A tryptophan, with arginines and a phenylalanine just along its helix, marks this site on Cmr5, a bacterial protein associated with the type III-B CRISPR RAMP module. A 64-residue minibinder was modelled against it and mutated by a script. All structures and outcomes here were computed, with binding predicted from a model's scoring of the interface and never measured.

Target sequence: MCGETIMSNNTMIRGLQQGRASFAYEYANQIDDKLKNKFKSLAKSFPMLVKTNGLGAAVAFLFSKKDKEMGMYKLVGDSIVEWLKKDDRYKNYGLERLTDLKSLAEGAIKLNSPEYRALTIEILAFFNWLRRFAEGLAEDKK

Starting binder: RYRIRLNAGDVSPKELIKILFTIDVAMEEFGSEDIEVELNVSDKIFKRIIKNILKEYQIKVEED

A model of the two together, with the target as the first chain:
């Protein structure tokens, strides 16, 4: 609360949303400055890829391109993998093991319908924060 | 109609996250048409992040 605040100090951080936002900020902030614009572009487009083609296809796409664009696709894929590994949260979505992008791609296609839907929702929620931070952290370049 | 003042003289990433969730709570309670934000954040990057999100929500922003 400060002397200027009308709606003081009702800043609330809900557990899982705080985790997503905090992790997304730290991950986007640590991206090499040379790659921040490319990372931003992919982070902004990936949610549409998921919504249009489904989670399994979108993750497989990242994996198929992991060695392209100076590792940009791998960087985006790793953000998902590392978020899901934190506190073993991948287990909540029916993934038996998660170590890297390959295991995510393989695991995602084996999920039953409720698991697949839940994981899709989680990844979209994560990217809602990731893209916002990636955009704000990127330099104003044309 | 609700006016939210966001003041951050000592903004850390943790405080940025708290500010963003204050906005989310207000959106859940009132809707964007009933919210006005007065923004007083000195960090250029954090201000940009907040303004981009407010634009997505179509919330009117005033800067002091």
């Amino acid at each position: 609360m400060c002397g200027e605040t009308i709606m003081s100090n009702n800043t609330m951080i809900r557990g899982l949303q705080q985790g997503r936002a905090s992790f997304a900020y730290e991950y986007a902030n640590q991206i090499d400055d040379k790659l921040k614009n490319k990372f931003k572009s992919l982070a902004k487009s990936f949610p549409m890829l998921v919504k249009t083609n489904g989670l399994g296809a979108a993750v497989a796409f990242l994996f198929s391109k992991k060695d392209k664009e100076m590792g940009m696709y791998k960087l985006v894929g790793d953000s998902i993998v590392e978020w899901l590994k934190k506190d073993d949260r991948y287990k909540n979505y029916g993934l038996e093991r998660l170590t890297d992008l390959k295991s995510l791609a393989e695991g995602a296609i084996k999920l039953n319908s409720p698991e697949y839907r839940a994981l899709t929702i989680e990844i979209l929620a994560f990217f809602n924060w990731l893209r916002r931070f990636a955009e704000g952290l990127a330099e104003d370049k044309k | 109609r609700y006016r939210i003042r966001l003041n951050a003289g000592d903004v850390s990433p943790k405080e940025l996250i708290k500010i963003l969730f204050t906005i989310d709570v207000a959106m859940e309670e009132f809707g964007s048409e009933d919210i006005e934000v007065e923004l007083n954040v000195s960090d250029k990057i954090f201000k940009r992040i907040i303004k981009n999100i407010l634009k997505e929500y179509q919330i009117k922003v005033e800067e002091d």

On the binder's first helix, P13 and L16 lay against target Y25, I17 against Q18, A21 and F133, L20 against W129 and F133, and F21 against Q17, Q18, A21 and W129. On its second helix, F46 met target Y25, I45 met L137, I49 met F133 and G136, and I53 met R132. Binder R48 hydrogen-bonded to the target backbone, E56 paired with target R131 and R132, and Y57 hydrogen-bonded to R132. Each design was compared with the best so far, called the parent sequence.

The first design, F21W/T22M, ranked worse. The binder's new tryptophan kept target Q17 and W129 and reached R14, but gave up Q18 and A21, while position 22 made no lasting contact. The binder shifted, gaining a salt bridge from D24 to target R132 but losing some packing on target Y25 and F133. The larger ring may have fitted poorly.

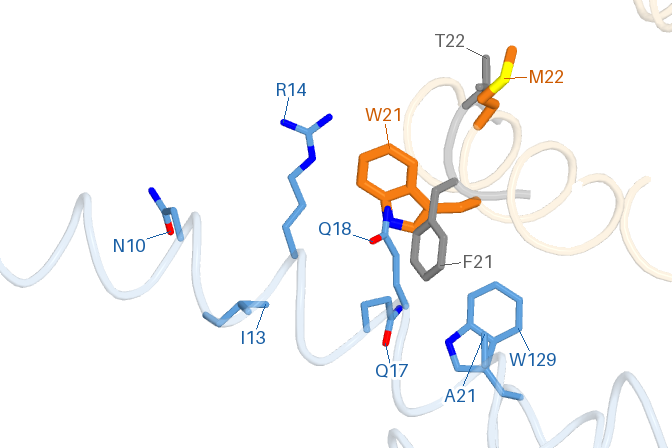
F21W/T22M near target R14, Q17 and W129, with old side chains gray, new ones orange and target residues blue. Each close-up shows one of several predicted models, with close polar atoms joined by dashes; the description keeps to bonds found in a majority of the models.

K14E/K18D/F46D/I53V was predicted to diminish binding greatly. The model could not place this binder reliably, so its contacts were unknown. Neither lysine had held the target, but binder F46 had lain against target Y25 and I53 against R132. Losing the aromatic ring or adding so much negative charge could have been responsible.

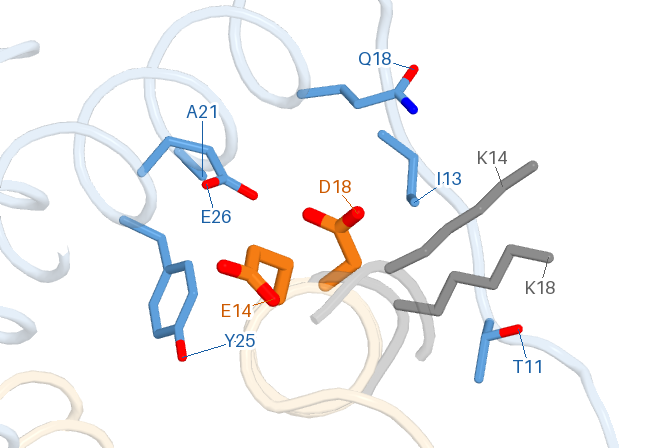
K18D and K14E, laid onto the parent's pose, near target I13, Q18 and Y25.

E28W/Y57K was inferior by the score. Binder Y57 had hydrogen-bonded to target R132, and lysine instead put a positive charge beside that arginine, probably an unwelcome pairing. Binder E28 had only grazed target R14, and tryptophan found no partner. Binder I17 also lost target F133.

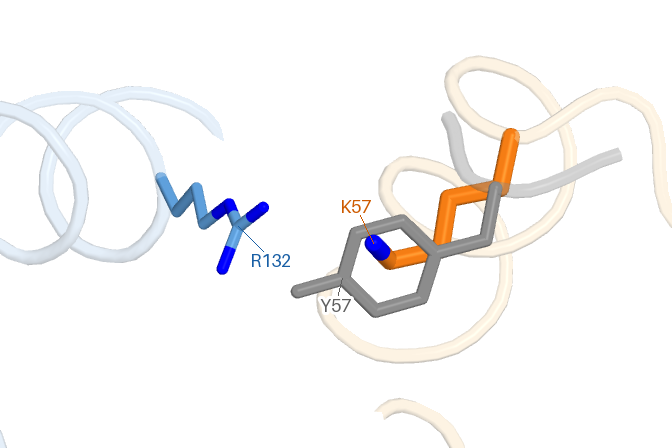
Y57K beside target R132.

K18E/F21L ranked far worse, with no dependable binding arrangement. Binder F21 had covered target Q17, Q18, A21 and W129, whereas K18 had no regular partner. The design both shrank a central side chain and reversed a nearby charge, and these effects could not be separated.

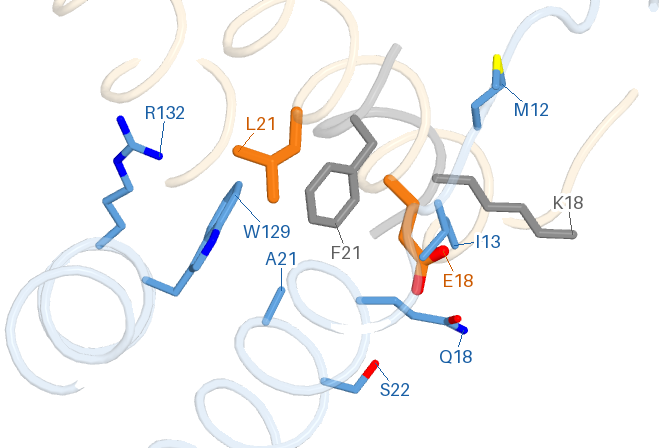
F21L and K18E, laid onto the parent's pose, near target Q18, A21 and W129.

I49L/E56S was computed to be highly unfavorable, and the binder's position became uncertain. Binder I49 had fitted against target F133 and G136, where leucine's different branching might have mattered. Serine, short and neutral, could not have reproduced the salt bridges from binder E56 to target R131 and R132.

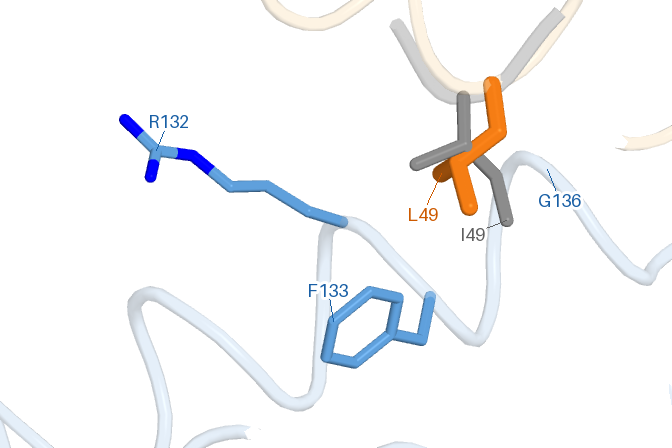
I49L, laid onto the parent's pose, near target R132, F133 and G136.

R3L/F21A was predicted to diminish binding. Binder position 3, on a strand, stayed out of the interface. The alanine still reached target Q17, Q18 and W129, but the binder moved: its I17, K18 and D24 found new contacts, while P13 and L16 left target Y25 and Y57 lost its bond to R132. A methyl group was perhaps too small to preserve the fit.

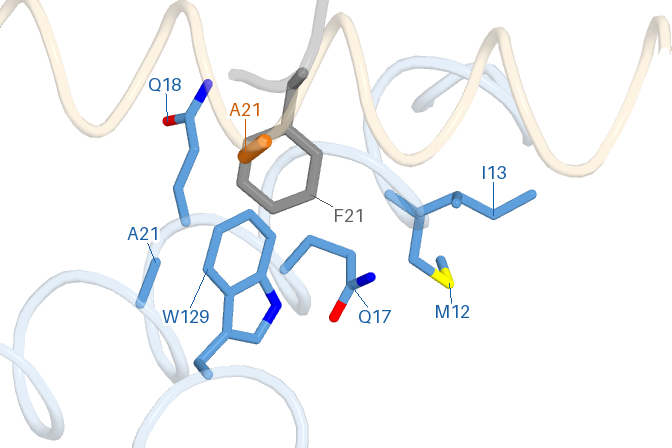
F21A near target Q17, Q18 and W129.

I17R/I49F was far inferior by the score and yielded no trustworthy complex. Both binder isoleucines had touched target F133, with I17 also meeting Q18 and A21, and I49 meeting G136. A charge at one position and a bulky ring at the other plausibly crowded this largely nonpolar patch.

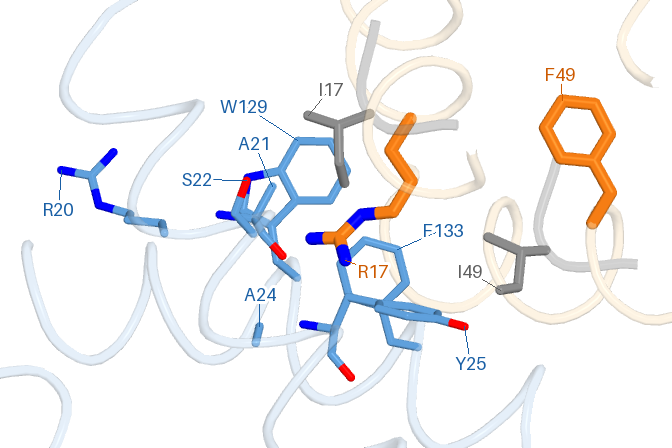
I17R/I49F, laid onto the parent's pose, near target A21, Y25 and F133.

R48K/I53V was predicted to boost binding and became the parent sequence. Binder R48 had hydrogen-bonded to the backbone of target G136 and A138. Lysine kept the A138 bond, rested on G136 and added a salt bridge to D140, while valine preserved the contact with target R132. The binder shifted, pairing its D24 with R132, although L16 lost target Y25 and I17 lost F133. The new charge pairs may have outweighed that lost packing.

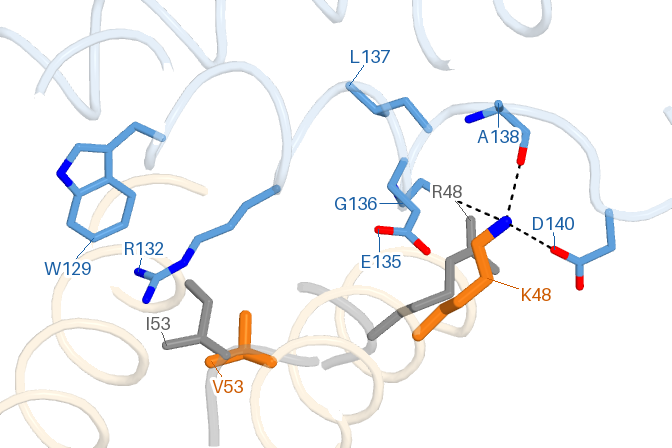
R48K/I53V near target R132, G136, A138 and D140.

K18N/M27V ranked better and was carried forward. Where the binder's lysine had made no lasting contact, asparagine hydrogen-bonded to target Q18, a natural match between amides. Binder F21 also gained target R14. Position 27 stayed clear of the target, so the new bond was the likelier explanation, though it was not tested alone.

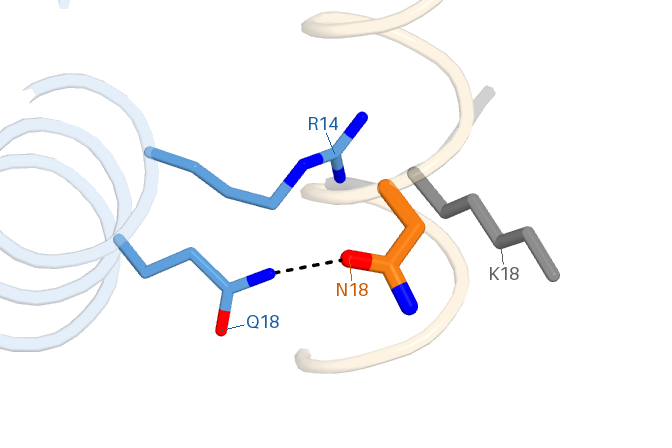
K18N near target R14 and Q18.

S12K/F21L was superior by the score, and both mutations were kept. In this parent, binder F21 touched target R14 and Q17, whereas leucine met Q17, Q18 and W129. Loop position 12 had no partner before or after. Leucine could evidently suit position 21, so the earlier K18E/F21L result may have reflected the glutamate or the different parent.

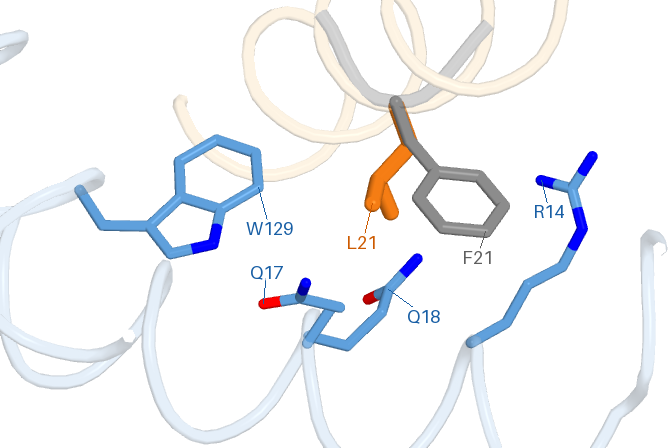
F21L near target R14, Q17, Q18 and W129.

G9P/V25E was computed to be strongly unfavorable, leaving the binder without a credible placement. Neither binder residue had been in steady contact with the target, so lost contacts did not explain this. Proline might have strained the loop, or glutamate disturbed the first helix.

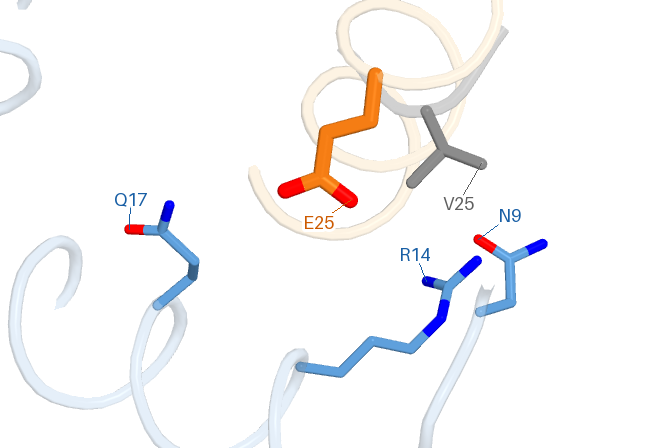
V25E, laid onto the parent's pose, near target N9, R14 and Q17.

With L20R/L21K, predicted binding was greatly diminished, and the model settled on no clear arrangement. Both binder leucines had lain against target W129, with L20 also on F133 and L21 on Q17 and Q18. Positive charges probably suited neither that aromatic surface nor the target arginines around it.

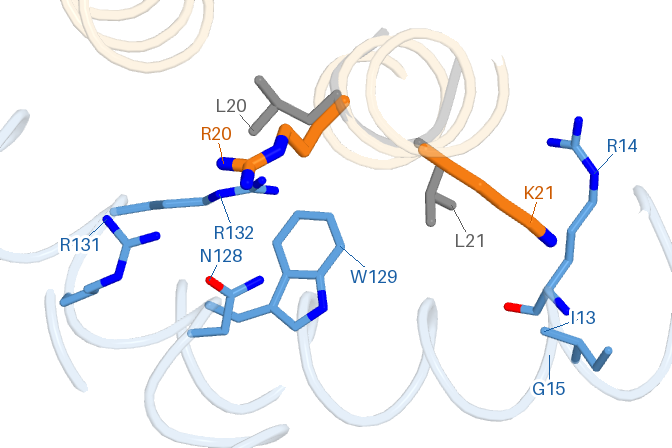
L20R/L21K, laid onto the parent's pose, near target R14, W129 and R132.

D24V/E56Q ranked far worse and could not be docked with confidence. Binder D24 had formed a salt bridge with target R132, and E56 with R131. Both replacements were neutral, which suggested that these arginines wanted acidic partners, without showing which pair mattered more.

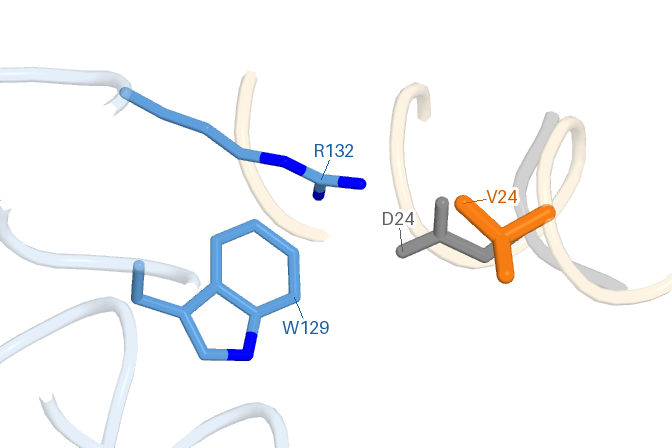
D24V, laid onto the parent's pose, near target W129 and R132.

D10K/V11G/L21I/F46H was computed to be favorable and became the parent sequence. Binder I21 kept leucine's contacts with target Q17, Q18 and W129 and added R14. Binder F46 had rested against target Y25, and histidine, a ring with polar nitrogens, hydrogen-bonded to it instead. The two loop positions remained out of contact. Either interface change might have helped, but neither was isolated.

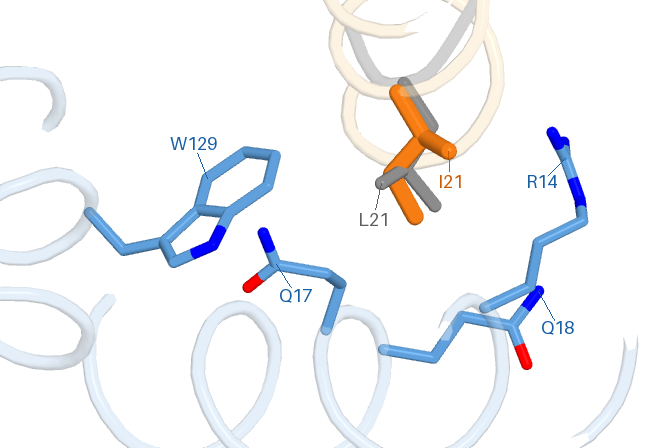
L21I near target R14, Q17, Q18 and W129.

L16F/I17L was inferior by the score. Binder L16 by now touched target Y25 and F133, and phenylalanine reached the same residues. At binder position 17, leucine kept target A21 and S22 but exchanged Q18 for F133, and binder P13 lost Y25. Both replacements were hydrophobic, so shape seemed to matter here as well.

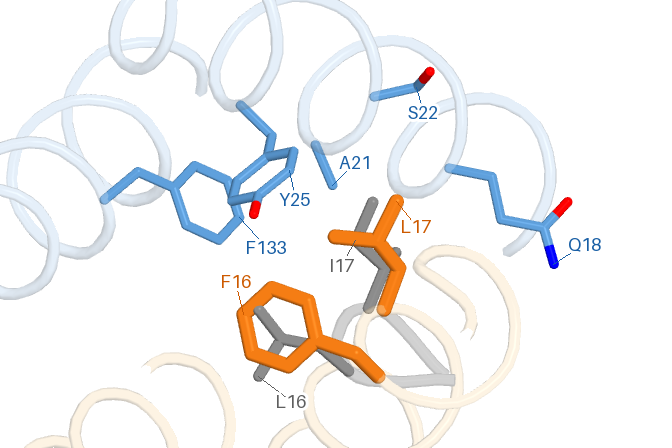
L16F/I17L near target Q18, A21, S22, Y25 and F133.

N7D/P13V ranked about the same and was not adopted. Valine lay against target Y25 as the binder's proline had, and position 7 stayed away from the interface. Binder H46 lost its hydrogen bond to Y25 with no clear cost, a reason not to lean too heavily on that bond.

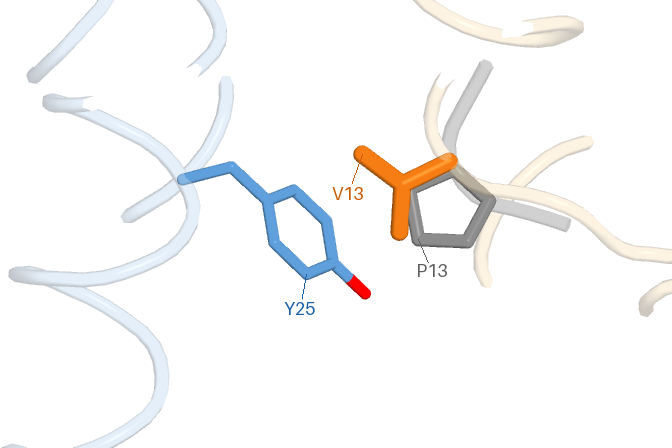
P13V beside target Y25.

P13W/I17T/L20Y/V53I was predicted to diminish binding sharply. Binder W13 lost target Y25, T17 only brushed S22 where isoleucine had covered Q18, A21 and S22, and Y20 kept F133 but lost W129. Binder I53 added target W129 to its R132 contact. The binder shifted, touching target M7 and M12 while its L16 left Y25 and F133 and its K48 left G136. The new contacts apparently could not replace the central packing.

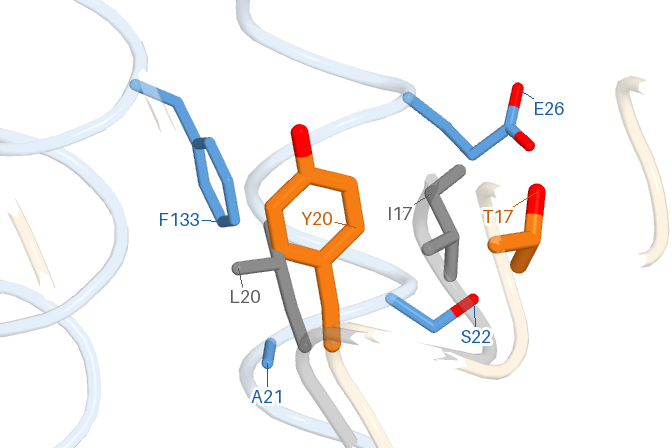
I17T and L20Y near target A21, S22 and F133, with the old binder laid onto the new pose.

H46F/N52L ranked worse. Restoring phenylalanine to the binder exchanged the hydrogen bond with target Y25 for a glancing contact. Binder L52 pressed against target E135, which asparagine had hardly reached, and Y57 regained its bond to target R132. The looser hold on Y25, or a nonpolar group against a glutamate, may have caused the decline.

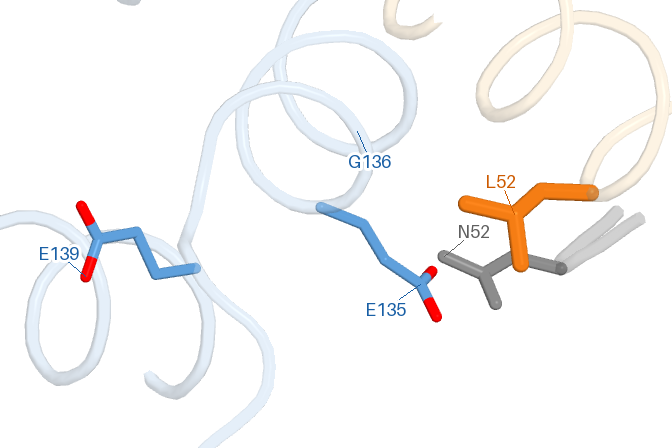
N52L near target E135, G136 and E139.

The best design overall was therefore the one made by D10K/V11G/L21I/F46H. It carried D10K/V11G/S12K/K18N/F21I/M27V/F46H/R48K/I53V relative to the start, ranked far better than that sequence, and had a confidently predicted interface.

Final binder: RYRIRLNAGKGKPKELINILITIDVAVEEFGSEDIEVELNVSDKIHKKIIKNVLKEYQIKVEED

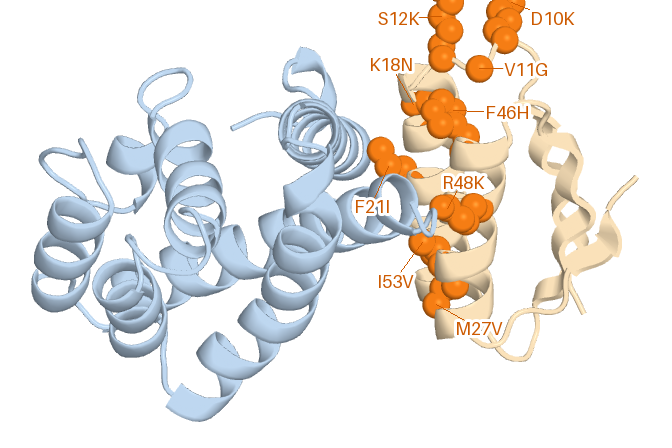
The whole final complex, with the target pale blue, the binder pale orange and side chains that differ from the start as orange spheres.

For this target, the predictions favored a center of medium-sized aliphatic side chains. Binder L16, I17, L20, I21 and I49 covered target Y25, W129, F133 and their neighbors, with V53 against R132 and proline or valine at position 13 against Y25. Position 21 did best with isoleucine or leucine. Around that center, the predictions favored matched polar partners: binder N18 for target Q18, acids at 24 and 56 for R132 and R131, lysine at 48 for D140 and, less certainly, histidine at 46 for Y25.

They disfavored designs that put charges or larger rings into the center, removed the acids facing the arginines, or placed lysine at binder position 57 beside target R132. Acids at binder position 18 appeared only in designs that ranked far worse. Because every design changed several residues together, these preferences remained inferences about predicted binding.